The target is Enhanced entry protein, from Legionellales.

Target sequence: MKITVTTIGALISLMLGQPLIAAQVKSAGVLNPHSFIQLAAAKPAAQSGRLFVFDPKRHRWYAYQNGRLIKQGRASGGAYRCPKNKSRSCRTPSGTFRIIRKGPPNCKSTRYPKPHGGARMDYCMCYHAFYCIHGSDHVPNYHASHGCIRVTPADARWLSHNFIQYGTKVVVKSY

Starting minibinder sequence: DLLDFALKIFSLNPNIDNLTIQFDDGGYMIMIFMASGEEISIDYDKDKKEYEVTFPDEDREEVFKSEKDVLKALKKVLQ

Folding the sequences together gives this model.
């Protein structure tokens, strides 16, 4: 379904004294299927913090700041069947996490390729000992990793420099 | 209509700060942001015609078959 709407800064007064709602709609043309709609209280309470969402069903990530969608992009997570052991699942575990470590532009895996590691994990932003968000040249429309969340190199750079901090909330949705 | 559904959600509780709807070919996702800093999400799958709602308490997930049932569940949690 395509939705084309001009950005509108409208105040909507709901019946029975409900708070005023400002609507902002960012239209997506025929060539941009990832449009969104945002509704916000006209004077919202202080919503603090940054939230990164990985949605495996949509193969996308979303960055929210104070409840506002800032940026989104393609993502590829852990494969349904592990790349080197098809009897096991490598699906990225769902749940709520927080960033515990950030690596450099040339971050490297300590685990892959086995046995010594060394695989590129550019701008690794880790929320678990075994799971990170990182840049990759290979971000297909299917889940292909051992569990990490792959994003494009440009998106990894942006996330690392502009969005992800220690303690940033990370939500991984269910497959 | 989806905008009507979103407005009904927004009306359930004055502590809802923001609501976003992301679309794709398979349905949509609604993110509900609370003043507390918590979020609730609704994933609609248009093929299954199911709503998967994720609540902030231990990421509890429940599946519903209609917007009315989602609204009822949200109203109960947001009291």

All structures and binding outcomes here are predicted by computer rather than measured in an experiment.

What does F10D + S41K do to the starting binder, our first reference?

Result: The mutant ranks lower, with no reliable bound structure. In the reference, binder F10 sits on the first helix against target I21, L39, A40 and A41, while binder S41, on the third strand, hydrogen-bonds to target K173. A charge in that greasy patch could hurt, as could one lysine facing another.

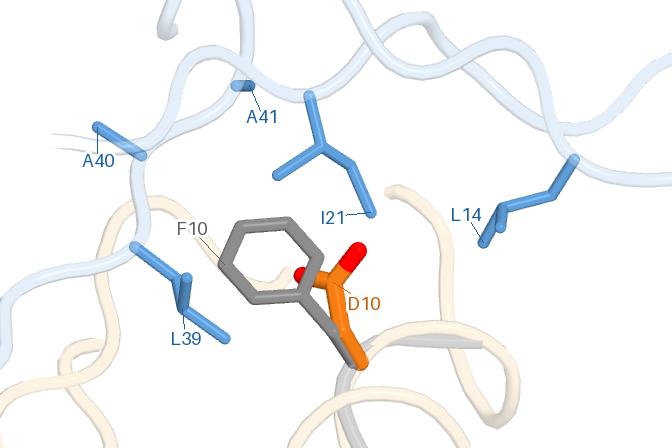
F10D on the reference pose near target I21, L39 and A40, with the old side chain gray, the new one orange and target residues blue. These views use one predicted model apiece and draw its polar contacts as dashes; the discussion ignores those that don't recur across predictions.

How does N18S, on the binder's first strand, fare?

Result: It is predicted to bind more weakly. Binder N18 hydrogen-bonds to target Q38 and rests against target A40 and G67. The shorter serine may not reach as well, though the mutant's placement is too uncertain to tell.

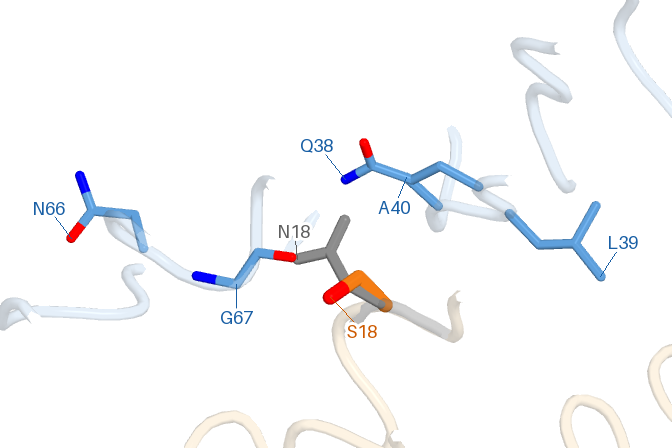
N18S on the reference pose, beside target Q38, A40 and G67.

What about F10K + N18I?

Result: This pair ranks lower, and its position on the target is unresolved. Lysine puts a charge where binder F10 meets nonpolar surface, and isoleucine cannot make binder N18's side-chain hydrogen bond to target Q38. Either swap could be responsible.

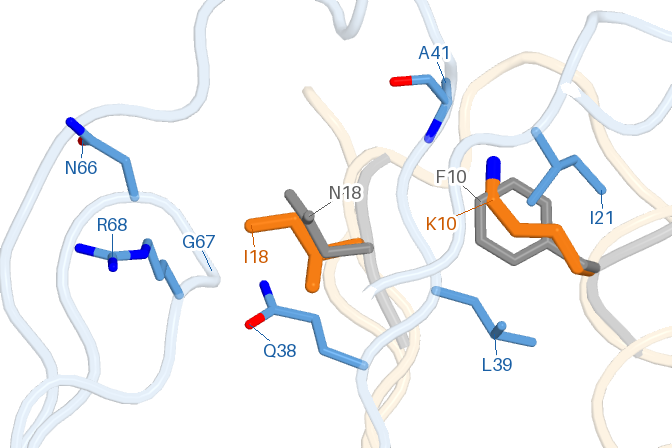
F10K + N18I on the reference pose, near target I21, Q38, L39 and G67.

What happens with Q22H, farther along the first strand?

Result: The mutant is predicted to bind far more tightly and becomes the reference. Like glutamine, binder H22 lies against target Y62 and L69 and hydrogen-bonds to target Y64. A flat, rigid ring may suit these tyrosines better, but the unchanged partners do not explain so large a gain. Elsewhere, binder T54 gains a hydrogen bond to target K173, while binder S11 loses one to target Q18, and binder F23 and D24 stop packing against target M1 and R58, respectively.

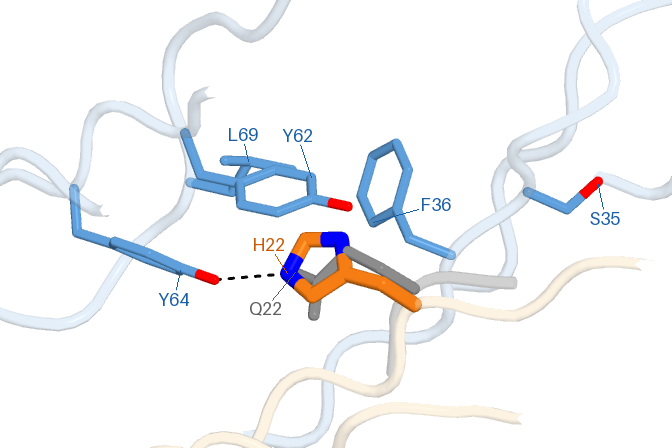
Q22H among target Y62, Y64 and L69.

Where does D24A + E39R land?

Result: It ranks far lower, with no dependable pose. In the reference, binder D24 on the first strand touches target H34, and binder E39 on the third leans on target L51 and forms a salt bridge with target K169. Arginine would turn that attraction into repulsion, a plausible cause, although D24A may contribute.

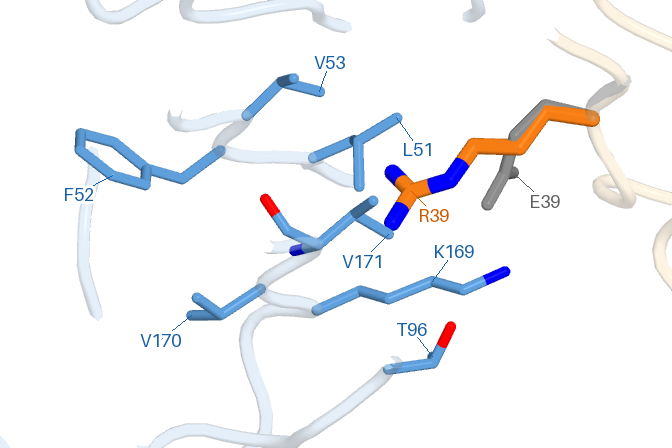
E39R on the reference pose, near target L51 and K169.

How does the binder respond to the loop swap A35E?

Result: Predicted binding is weaker. Binder A35 only grazes target A45, whereas glutamate forms a salt bridge with target K43 and touches target A46. Meanwhile, binder D17 loses its hold on target P44 and A45, and binder N18 loses a hydrogen bond to the backbone of target N66. Those losses may outweigh the new charge pair.

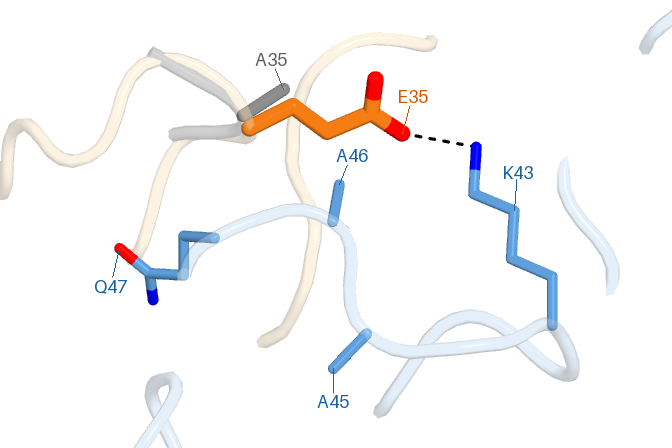
A35E beside target K43, A45 and A46.

What comes of N18I + T20V, both on the first strand?

Result: The mutant ranks far lower and cannot be placed with confidence. In the reference, binder N18 hydrogen-bonds to the backbone of target N66, and binder T20 to target Q38 while touching target F36 and Y64. Neither new side chain can hydrogen-bond, which may leave polar target groups without partners. The two effects cannot be separated here.

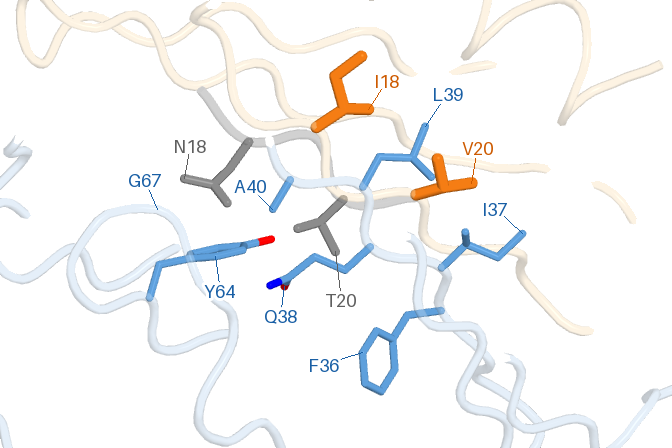
N18I + T20V on the reference pose, with target F36, Q38, Y64 and G67.

And what about D17L + T20V, on the same strand?

Result: This mutant ranks higher, and both swaps join the reference. Binder L17 keeps the backbone hydrogen bond to target A41 but gives up aspartate's contacts with target P44 and A45. Binder V20, similar in shape to threonine, stays against target F36 and Y64 and now packs against target Q38 without bonding to it. Binder H22 and D24 gain packing with target Y64 and R58, respectively, while binder N18 and T54 lose their hydrogen bonds to the target.

Valine may suit its aromatic neighbors, but neither swap can claim the gain alone. Its presence here does make N18I the likelier problem in the previous pair.

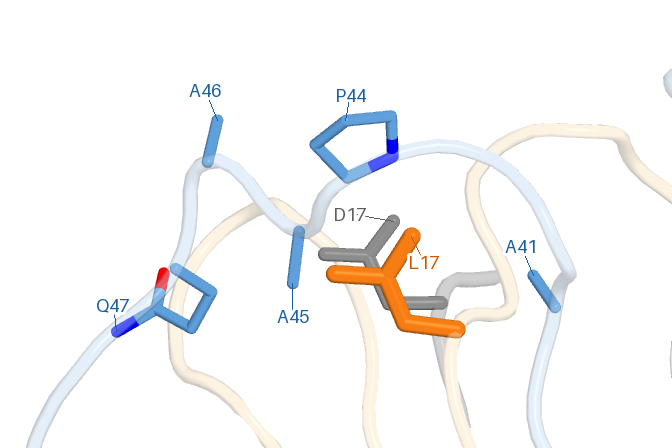
D17L beside target A41, P44 and A45.

What does G27D do on the binder's second strand?

Result: The mutant is predicted to bind more tightly, so G27D is carried forward. Glycine has no stable contact with the target, and aspartate only brushes target R58. The backbone of binder G37 also gains a hydrogen bond to target K169. Attraction to the positive arginine may help, but such light contact is a thin explanation.

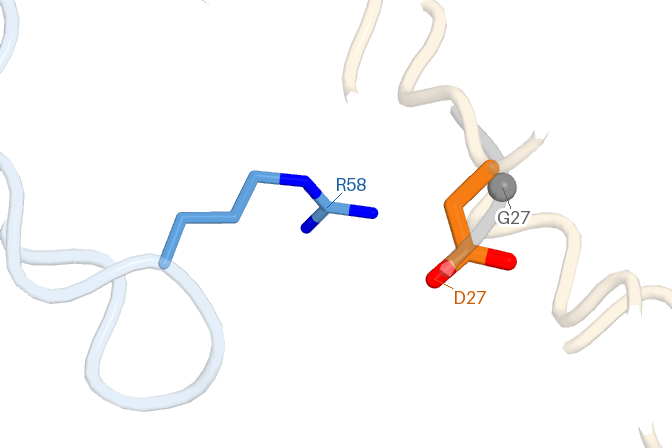
G27D with target R58.

How does L19D + D24S compare?

Result: It ranks far lower, and no trustworthy pose emerges. On the first strand, binder L19 pairs its backbone with target L39 and packs against it, while binder D24 now forms a salt bridge with target R58. The mutant puts a charge beside a leucine and removes one beside an arginine, and either could be costly.

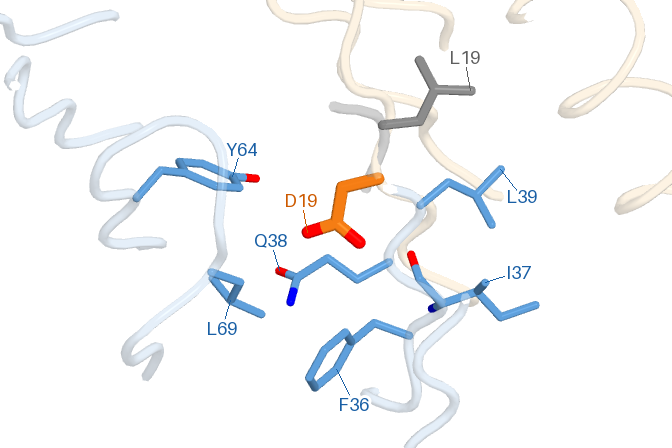
L19D on the reference pose, near target I37, Q38 and L39.

What if H22Q restores the original glutamine?

Result: The mutant is predicted to bind far more weakly, with an uncertain pose. Binder H22 nestles against target Y62, Y64 and L69 and hydrogen-bonds to Y64. Glutamine makes that bond in the starting design too, so histidine's advantage, now seen in two backgrounds, probably lies in its ring.

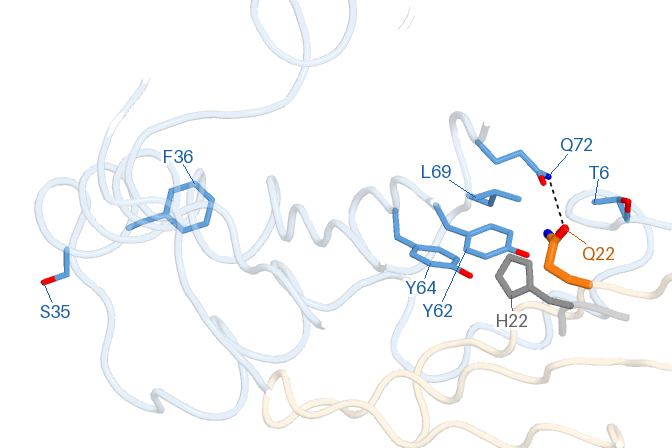
H22Q among target F36, Y62, Y64 and L69.

What is the effect of N18S + F23P on the first strand?

Result: The pair ranks higher and becomes the reference. Binder S18 stays against target A40 and hydrogen-bonds to the backbone of target G67. Binder F23 has a backbone hydrogen bond with target S35 and packs along target S35, F36 and I37, but proline, which lacks a backbone NH, merely skims S35 and F36. Binder G37 also loses its bond to target K169.

With so much lost, the contacts do not readily explain the gain. N18S alone ranks lower in the starting design, so its value may depend on its neighbors, or proline may help by stiffening the chain.

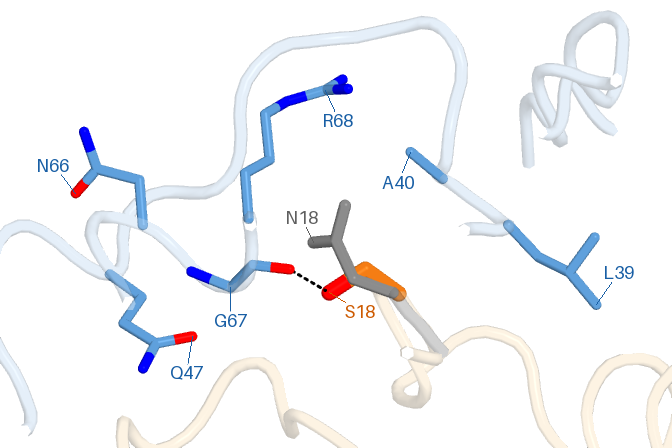
N18S beside target A40, N66 and G67.

How does E61Y, on the binder's fifth strand, turn out?

Result: Binding is predicted to weaken. Binder E61 hydrogen-bonds to target S174, whereas tyrosine finds no lasting partner, perhaps because its bulky ring cannot adopt the same geometry. Binder F10 also loses contact with target L39.

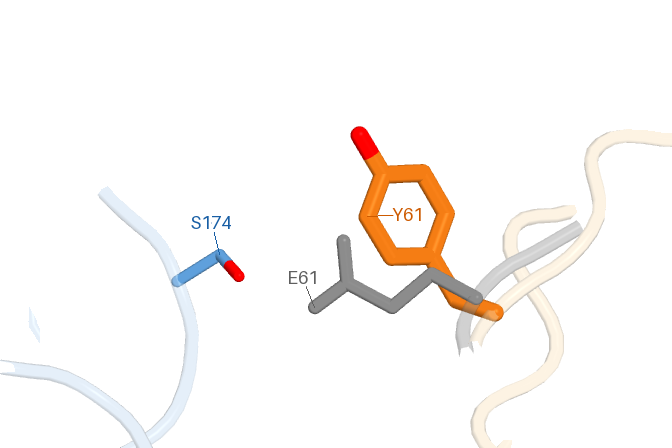
E61Y with target S174.

What follows from L19P + E39K?

Result: The mutant ranks far lower, without a reliable bound structure. Proline cannot donate a backbone hydrogen bond, which may disrupt the pairing of binder position 19 with target L39. Lysine at binder position 39 would face target K169 with a like charge in place of a salt bridge. Either could account for the drop.

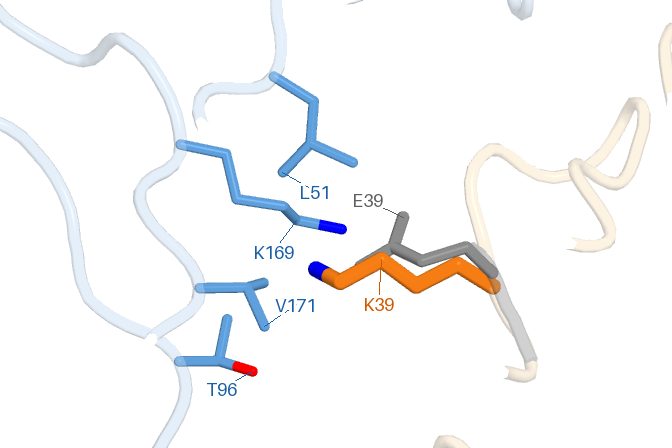
E39K on the reference pose, near target L51 and K169.

What happens with F10L + L19V?

Result: Predicted binding is about the same, and the reference stays. Binder F10 touches target M1, I3, L39, A40 and A41, while leucine touches target I21 and L39. Binder V19 retains the backbone bond to target L39. Binder L3 gains contact with that same leucine, perhaps compensating for the smaller side chains, and binder V20 loses contact with target F36.

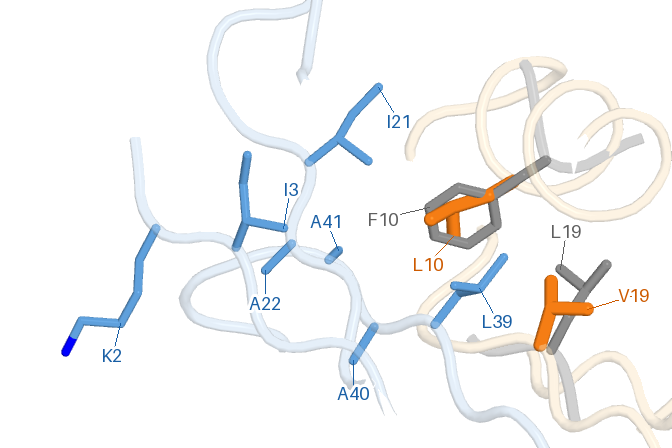
F10L + L19V near target I3, I21, L39 and A41.

What does L19V do alone?

Result: It ranks about level with the reference and is not kept. The backbone bond to target L39 survives, although binder V20 again parts from target F36. Backbone pairing seems to matter more here than the exact nonpolar side chain, and comparison with the previous mutant suggests F10L is roughly neutral too.

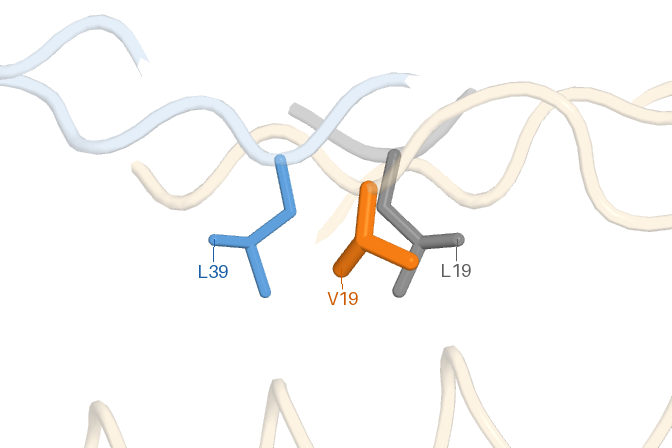
L19V with target L39.

How does A35E fare in the current reference?

Result: The ranking is essentially unchanged, so alanine stays. Binder A35 now has no consistent target contact, and glutamate again forms a salt bridge with target K43. This time no contacts disappear elsewhere, which may explain why the earlier penalty is gone. The bridge brings no evident gain, possibly because water competes for both charges.

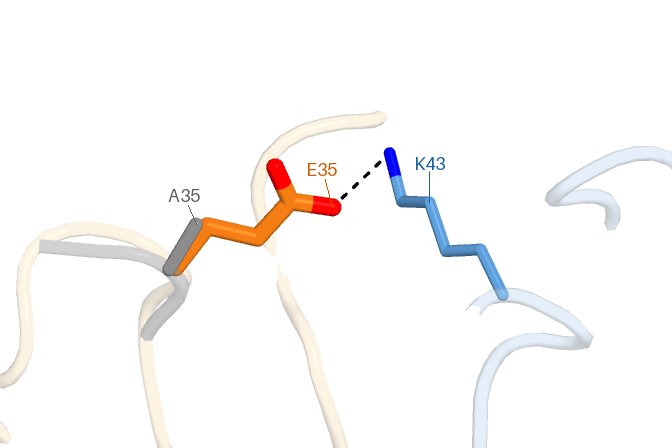
A35E with target K43.

The best design overall carries D17L + N18S + T20V + Q22H + F23P + G27D. It ranks far higher than the start, and its interface is predicted with confidence.

Final sequence: DLLDFALKIFSLNPNILSLVIHPDDGDYMIMIFMASGEEISIDYDKDKKEYEVTFPDEDREEVFKSEKDVLKALKKVLQ

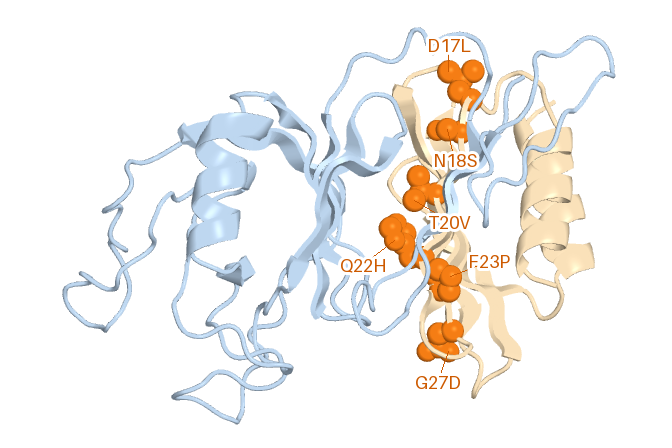
The final complex, with the target pale blue, the binder pale orange and side chains that differ from the start as orange spheres.

So what does this target want? The predictions favor a first strand whose backbone, at binder positions 17, 19 and 21, pairs with target A41, L39 and I37. Their clearest side-chain preference is histidine over glutamine at binder position 22, beside target Y62, Y64 and L69. Binder V20, M29, M31 and F33 add nonpolar packing around those tyrosines. Near target L39, phenylalanine or leucine serves at binder position 10, and leucine or valine at 19. Binder L17, S18, V20 and P23 are supported only in combination.

Around this core, the favored designs meet the target's positive residues with acids: binder D24 and D43 with target R58, binder D43 also with target K173, binder E39 with target K169, and binder E52 with target K57. Single swaps support aspartate at binder position 27, near target R58, and glutamate over tyrosine at 61, beside target S174.

The predictions argue against a charge at binder position 10, isoleucine at 18, aspartate or proline at 19, losing the acid at 24, and positive residues at 39 or 41, though each of these warnings comes from paired swaps. Nor do they reward the extra salt bridge from binder position 35, so judge a new contact together with whatever it displaces.